# Shaping a minibinder against HsaB

The target is HsaB, the reductase subunit of a flavin-dependent monooxygenase from Pseudomonadota.

Target sequence: MHHDFDRQALKKAFGGFPSGVTVVTTCRGETPVGFTVSSFTSVSLTPPLLLFCIDKGSDNIDTYRDADHFAVNVLAHDHANLSNRFATDMENRFDGVDWEMSALGNPLISGAVSQFDCTTHDIVDAGDHLIIIGLVVALDSNDTTSLGYYRGRYLELNA

Starting binder, a helical protein of 75 residues: SDEAVDEVLKGVDERKARLIKRIVRFLRKKGAVEGREAEMARRLAALSEDEVADIMVQIQLEPQFYEEILEEYLG

Modelled complex:
């Protein structure tokens, strides 16, 4: 209940965990949308579940709160430019991006390490974020190395 | 106010101004700039477009650290 750390200590401790980088995509009507997310986690094999988190202050909050389906695109080591694009550009994000539409109507980014096509399984109100859980209905992956992120820096993850 | 922010951003390159507005909107939702939106916009406008974009990228990837991110670029 009580704790002996402040928010600065909590932020520092959270930052000790390196992550991958994803672009989470869906459609708003017929318009493809996507945004850069580092908070991806695999959840379950039976049923096949994953999650990502979205800050309630995000410009994207209503789009993903309301979406019935989305895709998670795990970015490859040479995709820092895509990460930056989906983090910064609000218009024409998909211009010049190699992508195709999934059966569920989610953009799948070509060359991603993994693509997970999902229906929205559950949404949990979790403080200043939503946790969005997806049921994986289709996937594809390859052996390319992933883009990493740690304390403000992109990293290439080598095996 | 939105009007005061728009006045500060007058003459700022279109993409840079859009990025600054997104950062200020995020900070407003966090309660971090109450009544000082124009001051924050002015500080961000003094940075290069690349620095503003870097702030936006880091906020998207680790929004919980927005204070540290801003301190790194703005002091």
């Amino acid at each position: 209940m009580h704790h002996d750390f402040d928010r600065q200590a909590l932020k520092k401790a959270f930052g000790g965990f390196p992550s991958g980088v994803t672009v989470v995509t869906t459609c708003r009507g017929e318009t493809p949308v996507g945004f850069t997310v580092s908070s991806f986690t695999s959840v379950s094999l039976t049923p096949p579940l994953l999650l990502f988190c979205i800050d309630k202050g995000s410009d994207n909050i209503d789009t993903y709160r309301d979406a019935d389906h989305f895709a998670v695109n795990v970015l490859a080591h040479d995709h820092a430019n895509l990460s930056n694009r989906f983090a910064t550009d609000m218009e024409n994000r998909f211009d010049g991006v190699d992508w195709e539409m999934s059966a569920l109507g989610n953009p799948l980014i070509s060359g991603a390490v993994s693509q997970f096509d999902c229906t929205t399984h559950d949404i949990v109100d979790a403080g200043d974020h939503l946790i969005i859980i997806g049921l994986v209905v289709a996937l594809d992956s390859n052996d390319t190395t992933s883009l990493g992120y740690y304390r403000g820096r992109y990293l290439e993850l080598n095996a | 106010s939105d009007e005061a922010v728009d006045e500060v951003l007058k003459g700022v390159d279109e993409r840079k101004a859009r990025l600054i507005k997104r950062i200020v909107r995020f900070l407003r939702k966090k309660g971090a700039v109450e009544g000082r939106e124009a001051e924050m916009a002015r500080r961000l406008a003094a940075l290069s477009e690349d620095e503003v974009a870097d702030i936006m990228v880091q906020i998207q990837l680790e929004p919980q650290f927005y204070e540290e991110i801003l301190e790194e670029y703005l002091g």

The site on HsaB includes an acidic loop from Asp55 to Asp59, a stretch from Asn84 to Met90, the strand residues Tyr149 and Tyr154, and a helix carrying Arg7, Lys11 and Phe14. The binder meets it with helices 2, 4 and 5 and the loop joining the last two.

All structures and binding changes here come from computation, with nothing measured at the bench. Each step starts from the best design so far and is judged against it. Swapped residues always belong to the binder, and the partners they touch to the target.

## Helix 2 and its neighbours

The first step changes Arg22 to His and Glu62 to Ala. Arg22 forms a salt bridge with target Asp59 and hydrogen bonds to the backbone of Ala87 and Thr88, while Glu62 bonds to Tyr149. The pair is predicted to impair binding severely. His22 only grazes Asp59 and Ala62 has no lasting partner, suggesting that both are too short.

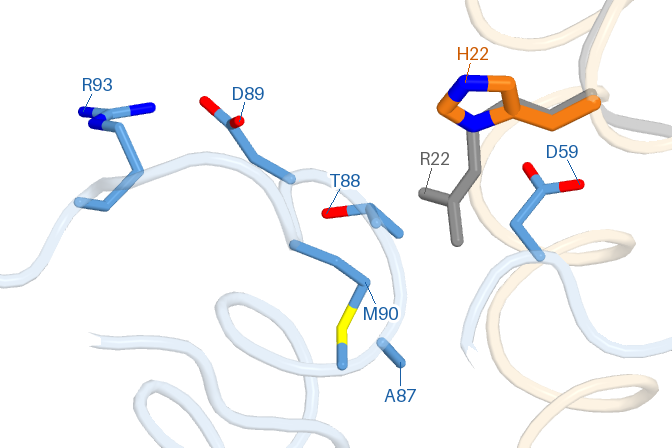
Arg22 to His near target Asp59, Ala87 and Thr88, with the old side chain gray, the new one orange and target residues blue. Only one of the repeated predictions is pictured each time, with dashes for its possible hydrogen bonds; a bond that most other predictions lack is treated as absent in the text.

Next come Lys30 to Asn and Gln60 to Leu. The lysine pairs with target Asp55 and Asp128, and the glutamine rests on Ala87. These swaps are predicted to impair binding greatly. The binder cannot be placed reliably, so blaming the lost positive charge is only a guess.

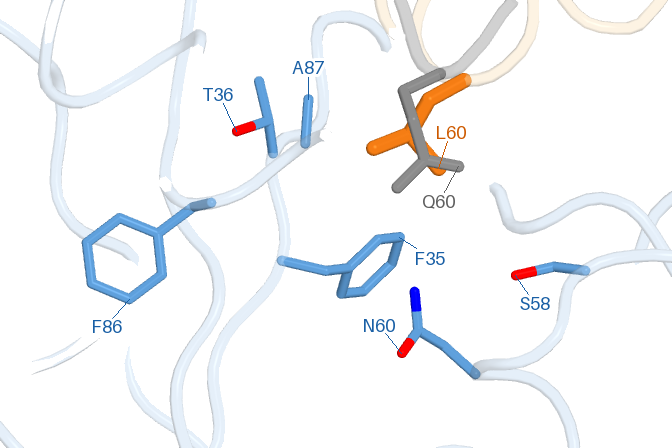
Gln60 to Leu beside target Thr36, Phe86 and Ala87.

Arg25 to Lys and Glu67 to Met replace residues that form salt bridges with target Asp59 and Lys11, respectively. This step is predicted to impair binding sharply. Lys25 scarcely reaches Asp59, and Met67 lies against Arg7. Giving up both charge pairs probably outweighs the new packing.

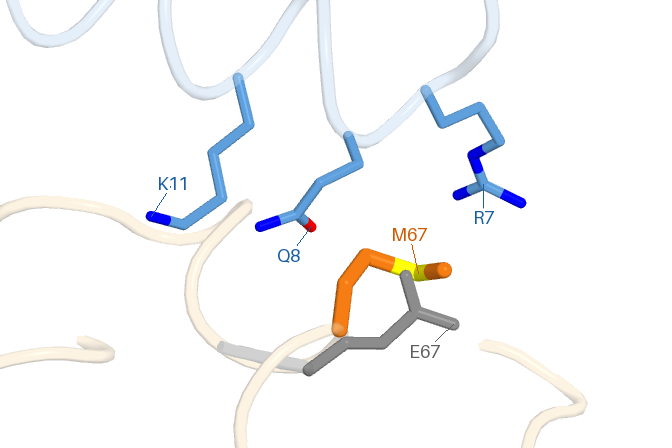
Glu67 to Met with target Arg7, Gln8 and Lys11.

## Helix 4 and the surface around target Ala87

Lys30 to Glu reverses the charge facing target Asp55 and Asp128, while Met56 to Tyr enlarges a residue lying on Thr88. Together they are predicted to impair binding badly, and no dependable arrangement of the complex emerges. Repulsion between acids is a plausible cause, though the tyrosine could contribute.

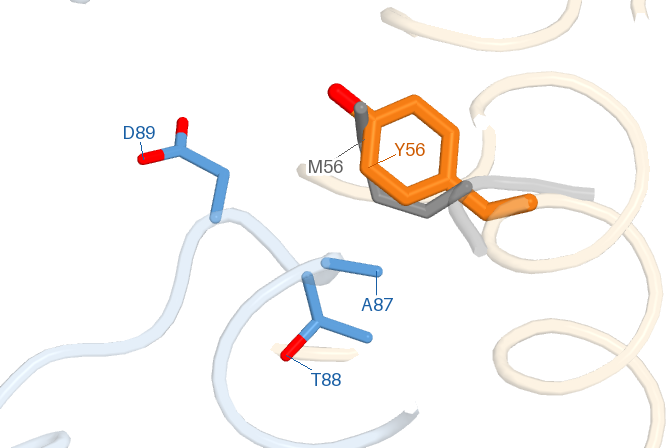
Met56 to Tyr near target Ala87, Thr88 and Asp89.

The next swaps are Phe26 to Leu and Val57 to Phe. Phe26 covers target Asp55 and Gly57, and Val57 sits against Asn84 and Ala87. The combination is predicted to impair binding heavily. With the binder's position uncertain, no contacts show whether removing one ring or adding the other is responsible.

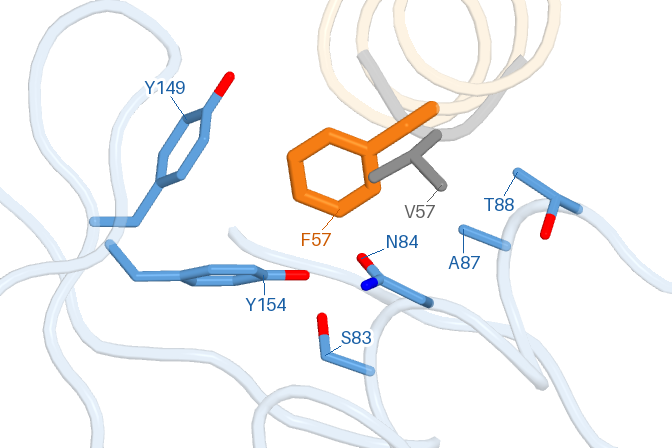
Val57 to Phe among target Asn84, Ala87 and Tyr154.

A broader step combines Leu19 to His, Arg22 to His, Val57 to Trp and Gln64 to Tyr. On the target, Leu19 touches Thr88, Arg22 pairs with Asp59, Val57 meets Asn84 and Ala87, and Gln64 brushes Lys11. The set is predicted to impair binding severely. Yet the histidines hydrogen bond to the target, Trp57 reaches Tyr149 and Tyr154, and Tyr64 meets Phe14 and His129. These gains may not repay the lost salt bridges of binder Arg22 and Arg15.

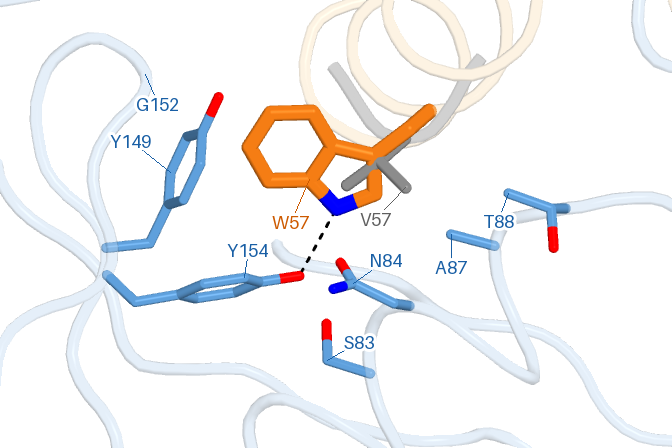
Val57 to Trp with target Ala87, Tyr149 and Tyr154.

Val57 to Ile and Gln64 to Arg revisit the valine on target Asn84 and Ala87 and the glutamine near Lys11. This pair is predicted to improve binding, and both swaps are kept. Ile57 extends its packing to Thr88, while Arg64 lies against Phe14 and His129. The likely benefit is extra surface covered with the salt bridges intact.

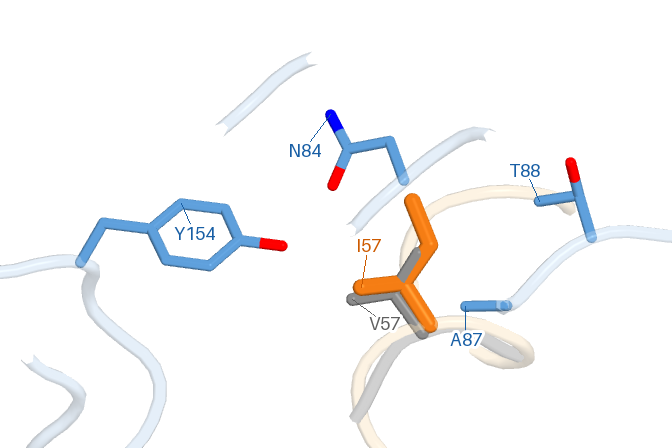
Val57 to Ile beside target Asn84, Ala87 and Thr88.

## The target's acidic loop

Arg22 to Leu now accompanies Glu62 to Ala. The arginine holds target Asp59 and the Ala87 backbone, and the glutamate bonds to Tyr149 and the Gly152 backbone. The step is predicted to impair binding and is dropped. Leu22 finds Met90, but Ala62 hardly reaches Tyr149. Hydrophobic contact apparently cannot replace those polar links.

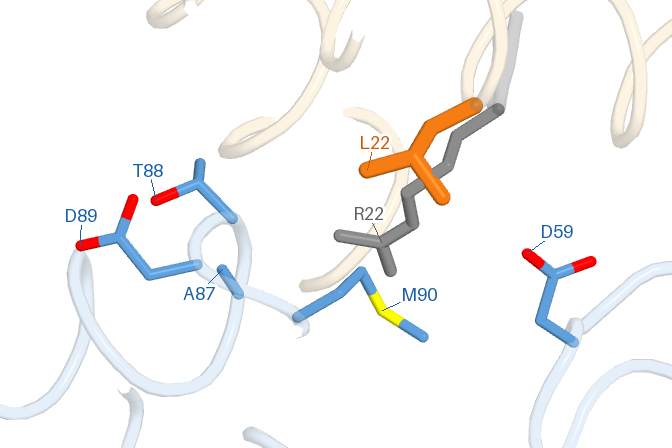
Arg22 to Leu near target Asp59, Ala87 and Met90.

The following step makes three swaps: Lys29 to Arg, Met40 to Glu and Glu68 to Asp. Lys29 rests on target Gly57, Met40 has no regular partner, and Glu68 pairs with Lys11. They are predicted to improve binding, and all are carried forward. Arg29 adds a hydrogen bond to the Ser58 backbone and a salt bridge with Asp59, Asp68 retains Lys11, and Glu40 stays off the interface. The arginine's broad, charged tip may help, but its share is not isolated.

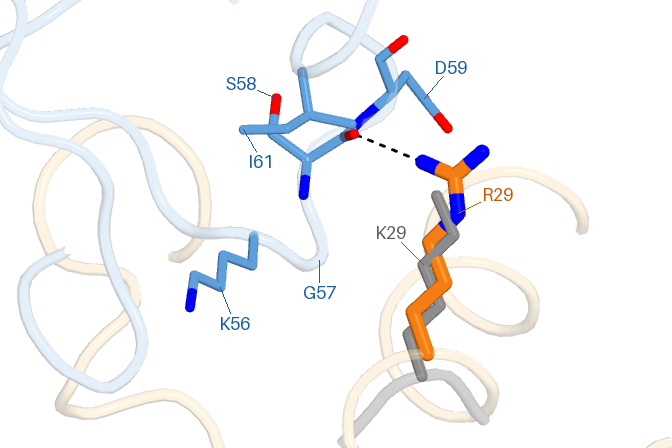
Lys29 to Arg along target Gly57, Ser58 and Asp59.

Arg29 to Tyr and Arg64 to Val alter the contacts with that loop and with target Phe14 and His129. This is predicted to impair binding, so both arginines stay. Tyr29 leans on Lys56 and Gly57 without the polar bonds, and Val64 only skims its neighbours, probably for lack of length.

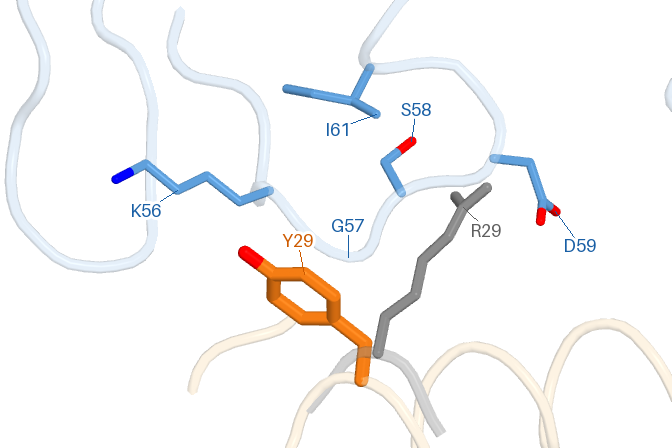
Arg29 to Tyr along target Lys56, Gly57 and Asp59.

## Between target Thr36 and Ala87

Arg43 to Lys, Gln60 to Glu, Phe65 to Gln and Glu71 to Asp arrive together. Gln60 touches target Ala87 and Phe65 touches Lys11, while the other two make no consistent contact. The group is predicted to improve binding and gives the best design so far. Glu60 fits against both Thr36 and Ala87, and Gln65 hydrogen bonds to the Lys11 backbone. Binder Lys30 also regains target Asp128, and binder Asp68 bonds to Gln8. Better polar matching may explain the gain, despite a lost hydrogen bond from binder Glu62 to Tyr149.

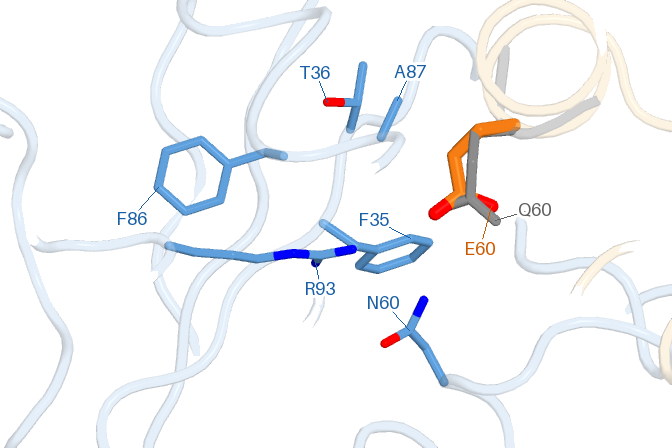
Gln60 to Glu among target Thr36, Ala87 and Arg93.

Arg25 to Lys and Glu60 to Phe then change a partner of target Asp59 and the residue on Thr36 and Ala87. The swaps are predicted to impair binding. Phe60 meets Phe35 and Ala87, while Lys25 and binder Arg29 both lose Asp59. As before, lysine seems a poor substitute at position 25, although the ring may share the blame.

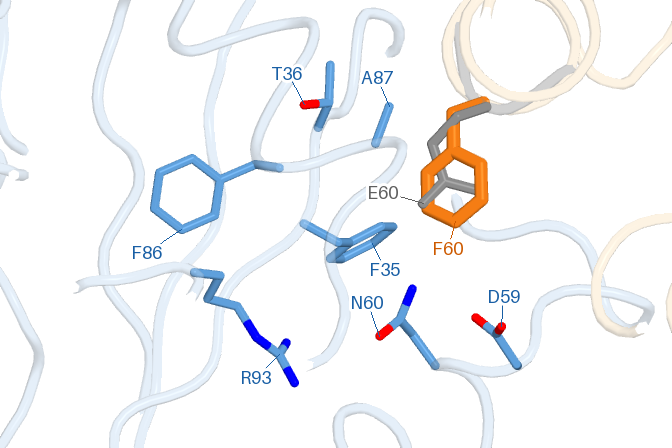
Glu60 to Phe near target Phe35, Thr36 and Ala87.

Glu60 to Tyr replaces the same contact with target Thr36 and Ala87, and Tyr66 to Leu changes a residue just within reach of Arg7. This step is predicted to impair binding greatly. Tyr60 nestles against target Phe35, Phe86 and Ala87 and bonds to target Asn60, while Leu66 has no steady partner and binder Glu67 stops packing against Arg7. These contacts do not explain so large a loss.

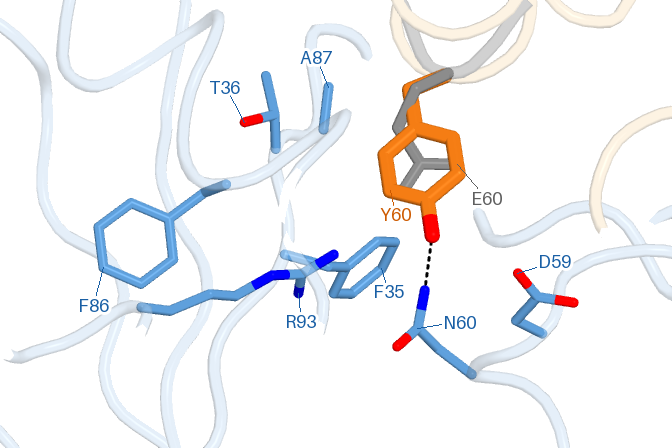
Glu60 to Tyr among target Phe35, Asn60 and Phe86.

Arg29 to Lys and Ile57 to Val restore two starting residues. Arg29 spans target Gly57 to Asp59, and Ile57 touches Asn84, Ala87 and Thr88. Binding is predicted to stay about the same, and the best design so far is retained. Lys29 keeps only Gly57, and Val57 gives up Thr88. The earlier gains may therefore owe more to the accompanying swaps, such as Gln64 to Arg.

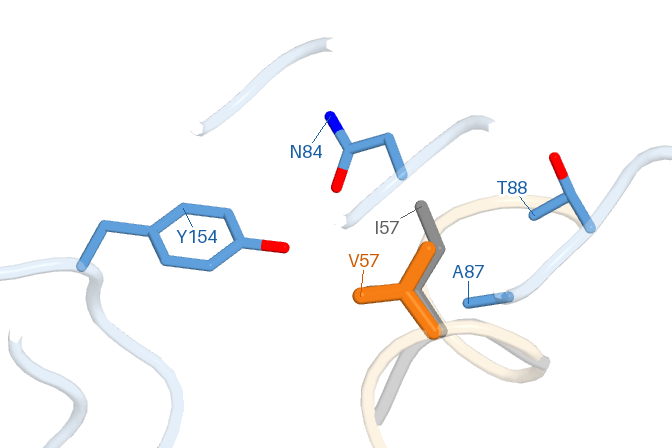
Ile57 to Val beside target Asn84, Ala87 and Thr88.

## Hydrophobic contacts and their charged border

The next step takes Leu19 to Val, Phe26 to Gly and Leu61 to Ile. Leu19 lies on target Thr88, Phe26 on Asp55 and Gly57, and Leu61 among Val21, Thr36, Tyr149 and Tyr154. It is predicted to impair binding severely, leaving the binder without a trustworthy position. Lost packing is a possible cause, and glycine may also loosen helix 2.

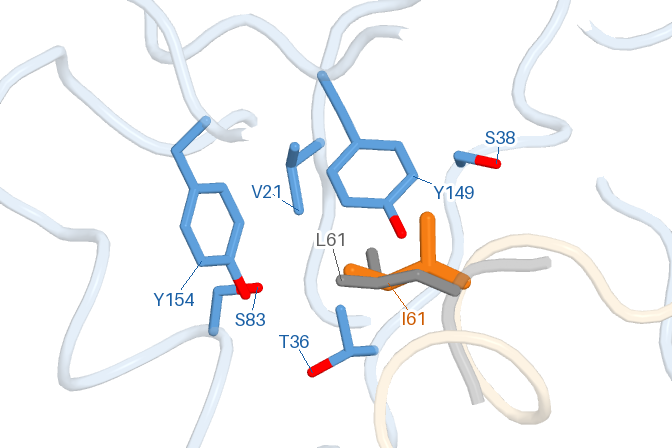
Leu61 to Ile among target Val21, Thr36, Tyr149 and Tyr154.

Another set comprises Arg15 to Tyr, Arg25 to Lys, Phe26 to Asn and Glu60 to Asn. The arginines pair with target Asp89 and Asp59, respectively, Phe26 covers Asp55 and Gly57, and Glu60 meets Thr36 and Ala87. These changes are predicted to impair binding sharply. Tyr15 and Asn26 both form hydrogen bonds, but salt bridges vanish at binder positions 15 and 25, and binder Lys30 loses Asp128. Neutral donors seem inadequate on this acidic surface.

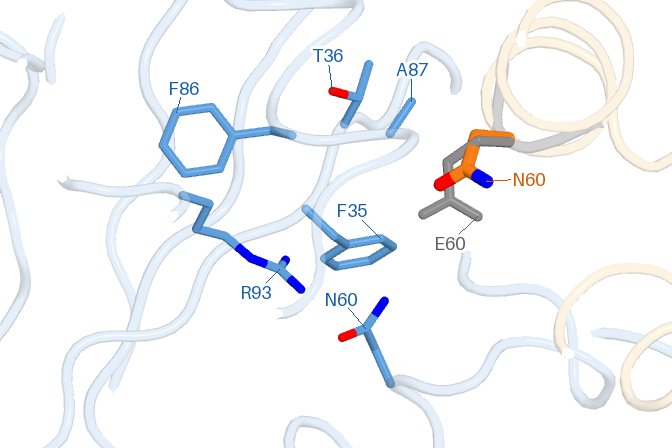
Binder Glu60 to Asn near target Thr36 and Ala87.

Lys30 to Arg and Arg64 to Tyr change the partner of target Asp55 and Asp128 and the residue on Phe14 and His129. The pair is predicted to impair binding heavily, even though those partners are retained. Arg30 comes close to target Arg7, so repulsion may contribute, but the contacts leave the size of the loss unexplained.

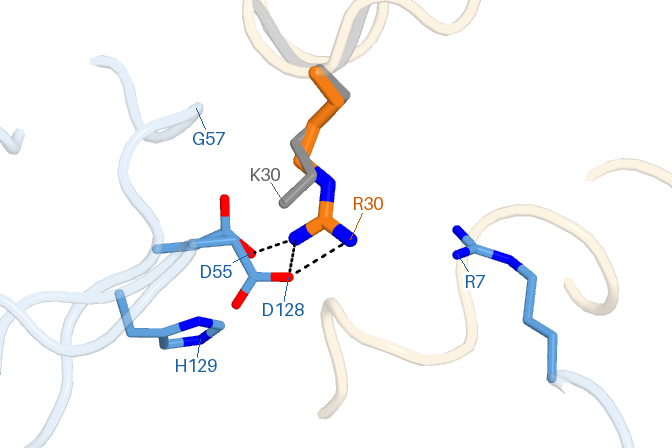
Lys30 to Arg with target Arg7, Asp55 and Asp128.

Arg22 to Val, Leu61 to Asp, Arg64 to Glu and Gln65 to Glu replace residues whose target partners include Asp59, Tyr149, Phe14 and Lys11, respectively. The step is predicted to impair binding greatly, and the modelled complex is too uncertain to read. Putting a charge into the leucine's largely hydrophobic niche is probably costly, as is removing the arginines.

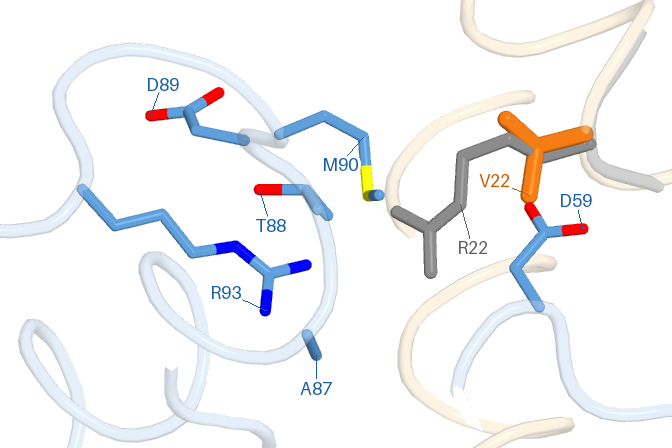
Arg22 to Val, overlaid on the earlier design's pose, near target Asp59, Ala87 and Met90.

## The whole interface

The best design overall carries Lys29 to Arg, Met40 to Glu, Arg43 to Lys, Val57 to Ile, Gln60 to Glu, Gln64 to Arg, Phe65 to Gln, Glu68 to Asp and Glu71 to Asp. Together these are predicted to improve binding greatly over the start, with a confidently modelled interface.

Its sequence: SDEAVDEVLKGVDERKARLIKRIVRFLRRKGAVEGREAEEARKLAALSEDEVADIMIQIELEPRQYEDILDEYLG

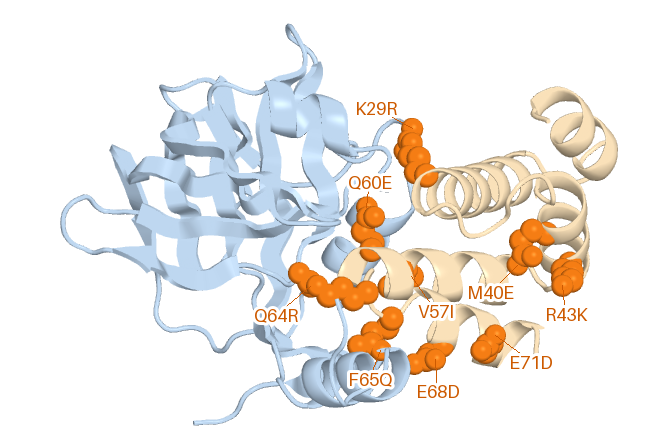
The final complex, with the target pale blue, the binder pale orange and side chains that differ from the start as orange spheres.

The predictions favor a positive face on binder helix 2, with arginines at 15, 22, 25 and 29 and lysine at 30 meeting the target's aspartates, although lysine appears tolerable at 29. They favor hydrophobic packing from binder Leu19, Phe26 and Leu61, with a compact Ile or Val at 57. Further along the binder, they favor Glu60 against target Thr36 and Ala87, Arg64 across target Phe14 and His129, and polar Gln65 with acidic residues at 67 and 68 beside the target's basic helix.

Designs fare worse in the predictions when they shorten or neutralize the basic residues at 22 and 25, replace Lys30, trim Phe26 or Glu62, disturb Leu61, or put aromatic rings at 57 or 60. Because the swaps all come in groups, each of these preferences is an inference. The broadest pattern is that extra contacts seldom make up for lost salt bridges to HsaB's acidic loops.